# Reading a nanobody interface on a DUF5611 protein

The target is a DUF5611 domain-containing protein from Candidatus Thermoplasmatota, and the sequence used here may be just one domain of it. The binding site is mostly helical, with contributions from strands and loops.

Target sequence: MRSYSIKRGHKPDLNALIKKYFGAEGDVENGMEFVAEGIGKIHIKKEKNSILIETEPMPGDAGGVEIIKKWNDFLFEATGRTAKERKKLMEKEMTGK

Starting binder, a 121-residue nanobody: EVQLLESGGGLVQPGGSLRLSCAASGFSISFYVMSWVRQAPGKGPEWVSGILVEFNIIYYADSVKGRFTISRDNSKNTLYLQMNSLRAEDTAVYYCAREDEEYLQEEFDYRGQGTLVTVSS

Residues are numbered sequentially along each chain, not by an antibody scheme. All structures and outcomes here are computed rather than measured, so real binding may differ.

## 1. Y59E

If Y59E goes into the binder, is the predicted complex more or less stable?

Result: Less stable. In the binder's CDR2 loop, Tyr59 rests against the target's Gly64, Val65 and Ile68. With glutamate, no reliable binding arrangement emerges. A charged side chain is probably a poor replacement for a ring on this nonpolar patch.

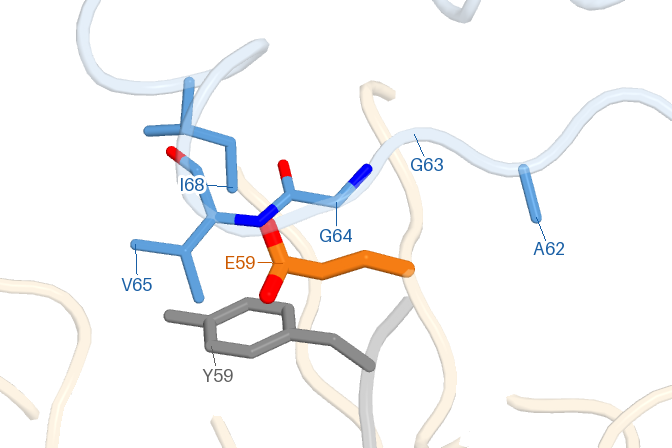
Y59E, with the old side chain in gray, the new one in orange, and target residues including Gly64, Val65 and Ile68 in blue. The close-ups each come from a single predicted structure, whose polar contacts are dashed; the text counts only contacts that most of the models share.

## 2. S28N

Does S28N reduce the binder's predicted affinity?

Result: No, it stays about the same. Ser28 in CDR1 only grazes the target's Glu91 and Met94. Asparagine makes a backbone hydrogen bond with Glu91, apparently worth little at the rim, where water can compete.

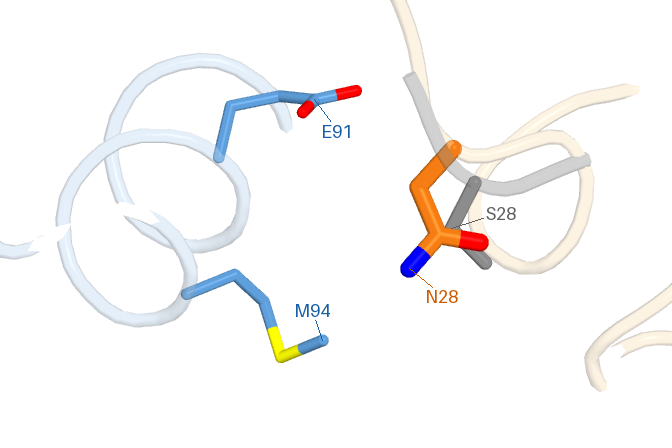
S28N beside the target's Glu91 and Met94.

## 3. V33K

Does V33K weaken the modelled interaction?

Result: Yes, severely. Val33 in CDR1 sits against the target's Ile68, and the lysine variant cannot be placed with confidence. A long, charged side chain likely fits badly into this compact hydrophobic contact.

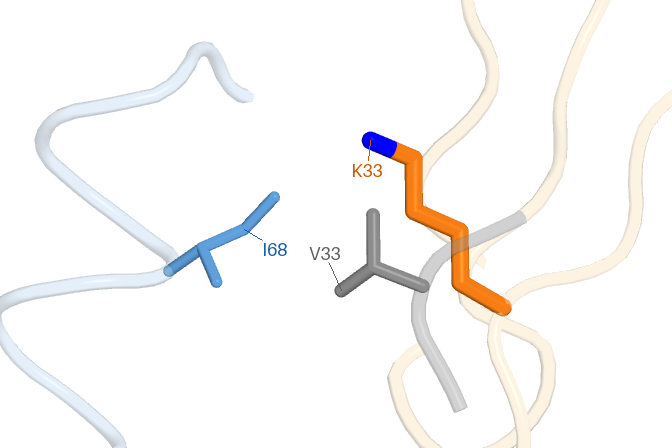
V33K next to the target's Ile68.

## 4. S28M

Is S28M expected to be an affinity-maturing change?

Result: No, predicted affinity stays flat. Methionine turns serine's glancing contact with the target's Met94 into proper packing, but this peripheral contact seems to add little.

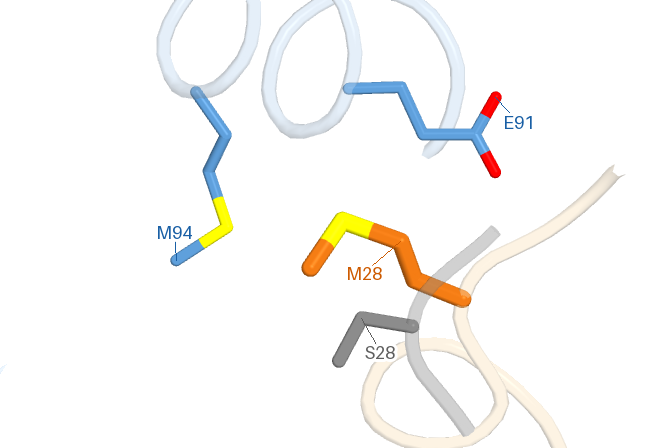
S28M with the target's Glu91 and Met94.

## 5. S30W

Does S30W leave predicted binding intact?

Result: Yes, essentially untouched. Ser30 in CDR1 just brushes the target's Arg2, and tryptophan, for all its bulk, does no more.

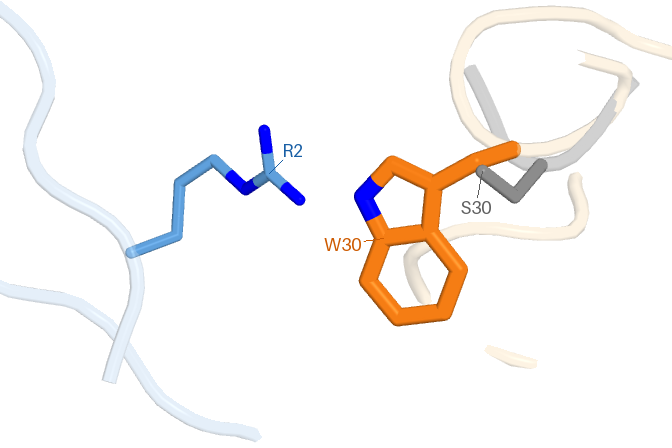
S30W near the target's Arg2.

## 6. I58H

With I58H in the binder, is the modelled complex more or less stable?

Result: About equally stable. Ile58 in CDR2 skims the target's Ala62 and Gly63, while histidine skims only Ala62. Neither side chain appears to contribute much. The starting design is still the best design so far.

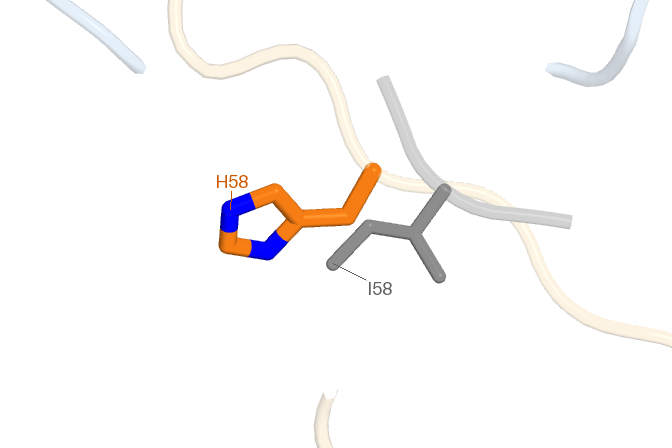
I58H, with no target residue close enough to draw.

## 7. F31I

Does F31I reduce the computed affinity for the target?

Result: No, it raises it. Phe31 in CDR1 lies against the target's Arg2, Met90, Glu91 and Met94, with a backbone hydrogen bond to Lys87. Isoleucine keeps that bond and the methionine contacts, gives up Arg2 and Glu91, and packs against Lys87. The smaller, branched side chain may sit more comfortably on this helix. F31I is carried forward.

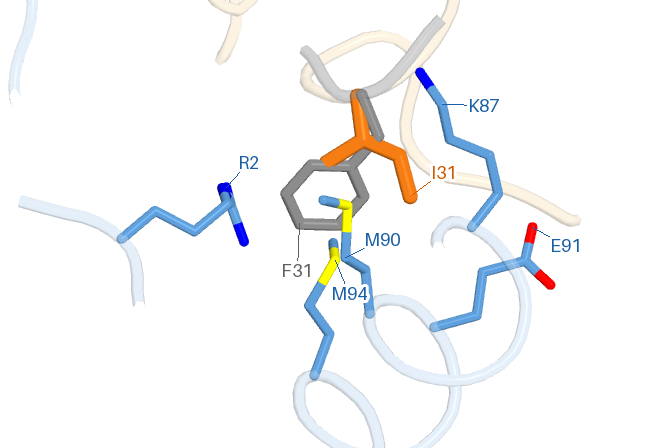
F31I among the target's Arg2, Lys87, Met90, Glu91 and Met94.

## 8. D109E

Does D109E weaken the predicted interaction?

Result: No, it tightens greatly. Asp109 in CDR3 has no consistent target contact, and the slightly longer glutamate only just reaches the target's Lys84.

Elsewhere, binder Ile57 gains packing with target Ile39, binder Glu101 meets target Ala83, and the backbones of binder Ile58 and target Gly64 form a hydrogen bond. Binder Ser28 eases away from target Met94. The local contact hardly explains so large a gain, which may reflect the loops settling differently. D109E joins F31I in the best design so far.

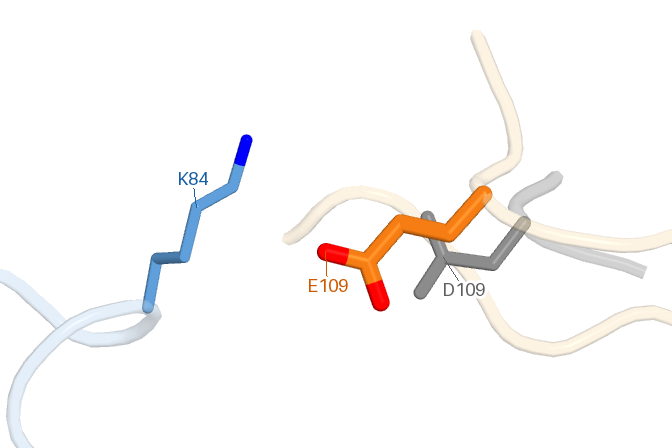
D109E near the target's Lys84.

## 9. F55H

Would F55H count as affinity-maturing in the predictions?

Result: Yes, it matures predicted affinity. The binder's Phe55, in CDR2, leans on the target's Thr55 and Trp71. Histidine preserves that packing and hydrogen-bonds to both, although binder Glu54 loses its hydrogen bond to target Tyr4. A ring with polar atoms seems to suit this partly polar spot. F55H is kept alongside F31I and D109E.

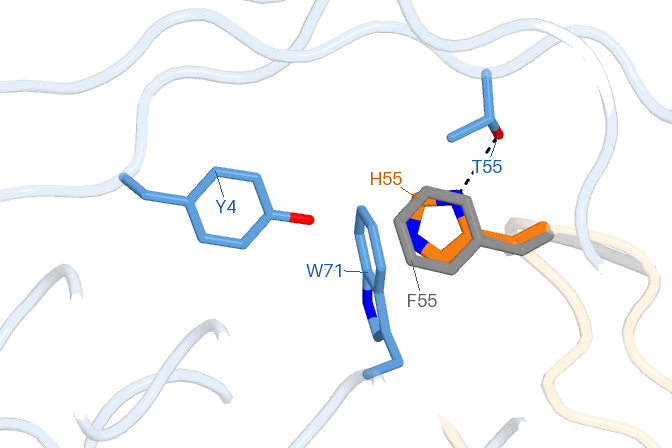
F55H with the target's Tyr4, Thr55 and Trp71.

## 10. H55D

If H55D goes in, is the complex expected to be more or less stable?

Result: Far less stable. Aspartate still bonds to and packs against the target's Trp71, and now Tyr4 too, but holds target Thr55 only through a backbone hydrogen bond.

The whole binder shifts. Despite some new contacts, it loses the links from its Ile31 backbone to target Lys87 and from its Leu52 to target Ile68, plus Tyr32's packing against target Glu91. Since phenylalanine and histidine both do better, hydrogen bonds probably cannot replace a ring here. His55 stays.

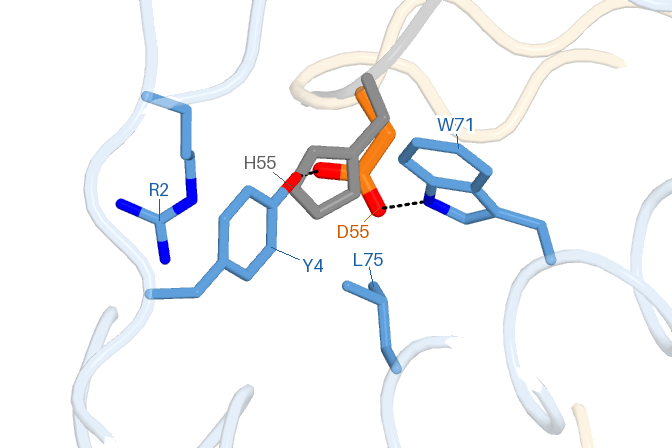
H55D, with the old binder laid onto the new pose, near the target's Arg2, Tyr4, Trp71 and Leu75.

## 11. I57F

Does I57F reduce the binder's modelled affinity?

Result: No, it leaves it about as is. Ile57 in CDR2 contacts the target's Ile67 and Ile68. Phenylalanine also reaches Ile39 and Trp71, and binder His55 gains a hydrogen bond to target Tyr4. The extra contacts bring no clear benefit, so Ile57 stays.

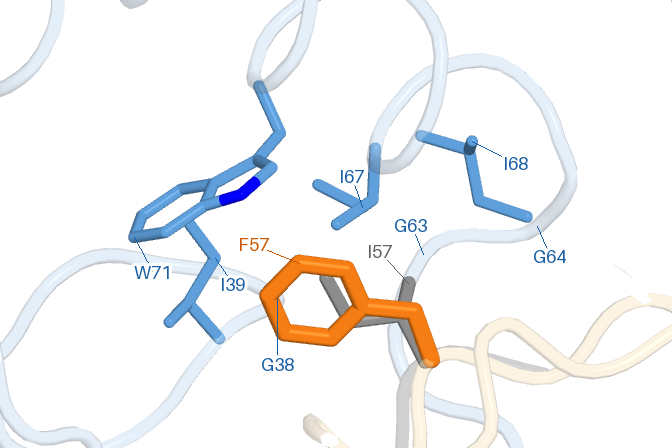
I57F among target residues including Ile39, Ile67, Ile68 and Trp71.

## 12. S28T

Does S28T weaken the computed interaction?

Result: No, it is essentially unaffected. Threonine settles against the target's Met94, which serine only grazes. As with asparagine and methionine, closer contact here makes little difference, and Ser28 is retained.

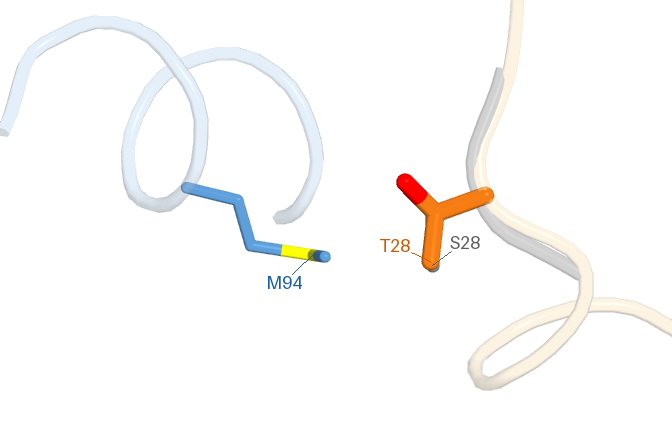
S28T beside the target's Met94.

## 13. I31E

Is I31E predicted to mature affinity?

Result: No, it sharply erodes it. Glutamate keeps contact with the target's Met90 but loses isoleucine's hold on Lys87 and Met94. It forms a salt bridge with target Arg2, while binder Glu54 loses its own and binder Tyr32 lets go of target Glu91. The new charge probably competes for Arg2 while sacrificing hydrophobic packing.

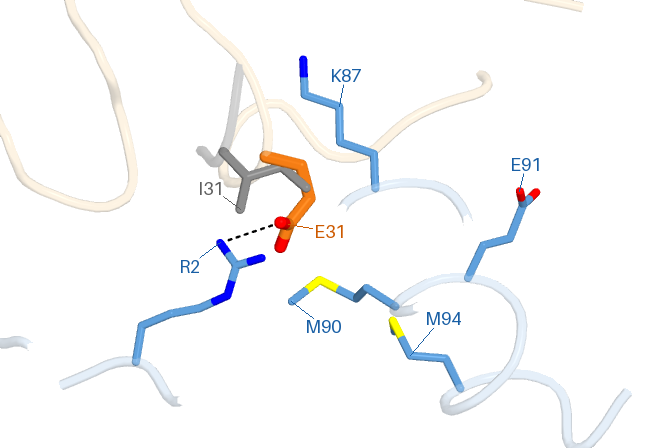
I31E among the target's Arg2, Lys87, Met90, Glu91 and Met94.

## 14. E54K

Does E54K leave modelled binding intact?

Result: No, it badly impairs it. Glu54 in CDR2 lies against the target's Arg2 and forms a salt bridge with it. The lysine variant yields no trustworthy placement, plausibly because attraction has become repulsion between positive charges.

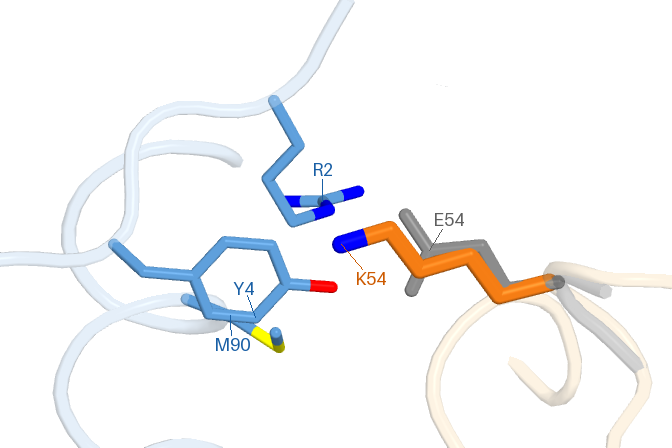
E54K, laid onto the earlier design's pose, with the target's Arg2, Tyr4 and Met90.

## 15. Y103R

With Y103R in place, is the predicted complex more or less stable?

Result: About equally stable. Although this position is in CDR3, neither tyrosine nor arginine makes lasting contact with the target, which likely explains the tolerance. The substitution is not kept.

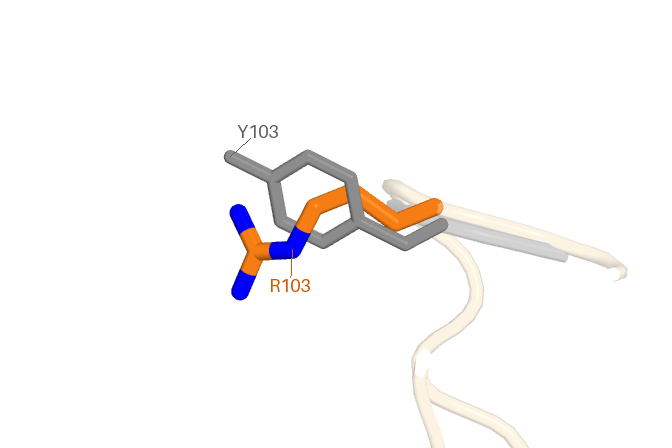
Y103R, with no target residue near enough to show.

## 16. F27E

Does F27E reduce the expected affinity?

Result: Yes, by a large margin. Phe27 in CDR1 hardly touches the target's Glu91, and glutamate makes no steady contact. The effects spread, however: binder Tyr32 loses its packing against target Lys87, and binder Ile57 leaves target Ile67 and Ile68, even as binder His55 gains contacts. Phenylalanine here often tucks into a nanobody's own fold, so it may be supporting the binding loops.

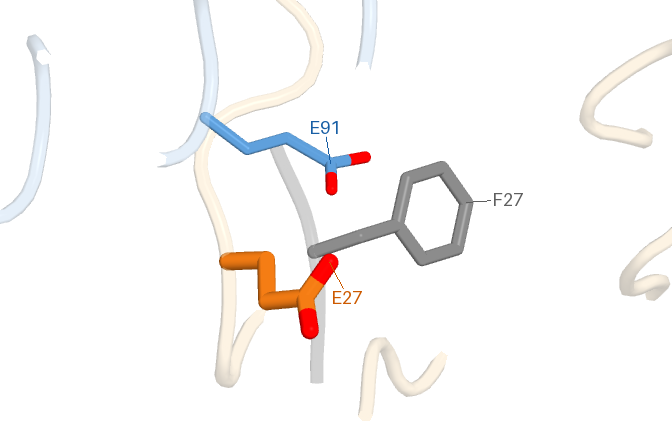
F27E near the target's Glu91.

## 17. L104Q

Does L104Q weaken the predicted interaction?

Result: Yes, greatly. Leu104 in CDR3 nestles against the target's Val65, Ile68 and Lys69, whereas glutamine finds no stable contact. Binder Leu52 also loses target Ile68, and binder Ile58 loses its backbone bond to target Gly64. New contacts at binder Ile31 and His55 do not compensate. A polar amide seems ill suited to this greasy helix face, and Leu104 stays.

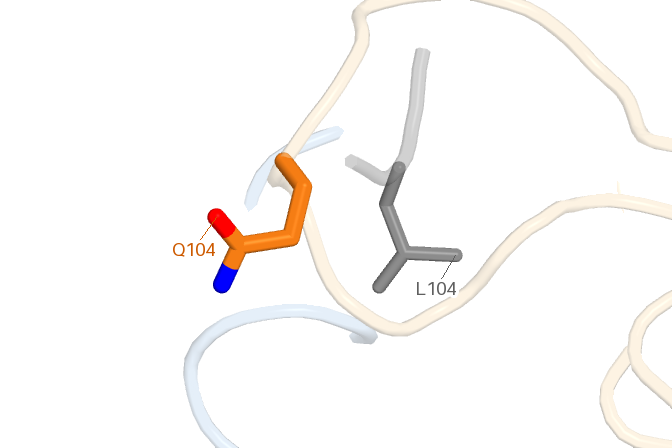
L104Q, with the old binder laid onto the new pose and no target residue close enough to draw.

## The best design

The top-ranked variant combines F31I, F55H and D109E. It is predicted to bind far better than the starting design, and its interface is modelled with confidence.

Final sequence: EVQLLESGGGLVQPGGSLRLSCAASGFSISIYVMSWVRQAPGKGPEWVSGILVEHNIIYYADSVKGRFTISRDNSKNTLYLQMNSLRAEDTAVYYCAREDEEYLQEEFEYRGQGTLVTVSS

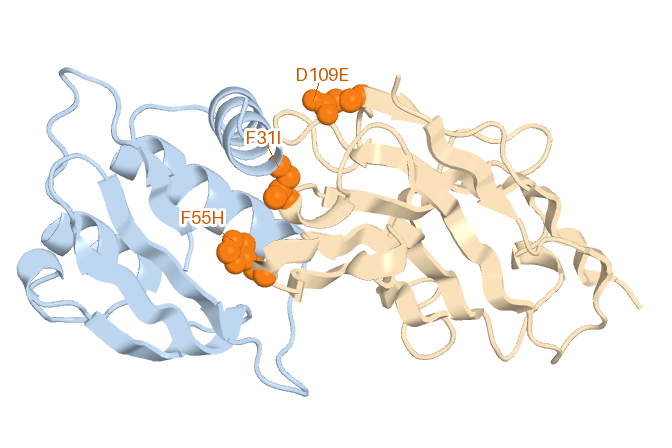
The final complex, with the target in pale blue, the binder in pale orange and the side chains that differ from the start as orange spheres.

## What this target wants from a binder

The predictions favor nonpolar cover for the target surface around Val65 and Ile68, supplied by the binder's Val33, Leu52, Ile57, Tyr59 and Leu104. On the target helix bearing Lys87, Met90 and Met94, they favor a compact hydrophobic residue at binder position 31, where isoleucine beats phenylalanine and far outdoes glutamate.

The preferred polar contacts are specific: an acid at binder position 54 for target Arg2, and a hydrogen-bonding ring at binder position 55 for target Thr55 and Trp71. Binder Tyr32 bonds to target Glu91, and binder Glu101 to target Asn72 and Lys87, though no variant tests either position.

Residues with little direct contact can matter too, as the predictions strongly prefer Glu109 to aspartate and Phe27 to glutamate in the binder. Its positions 28, 30, 57, 58 and 103 accept the substitutions tried without clear gain. The changes to avoid, by these predictions, are charge at binder positions 31, 33 or 59, a positive residue at 54, a small acid at 55 and a polar side chain at 104.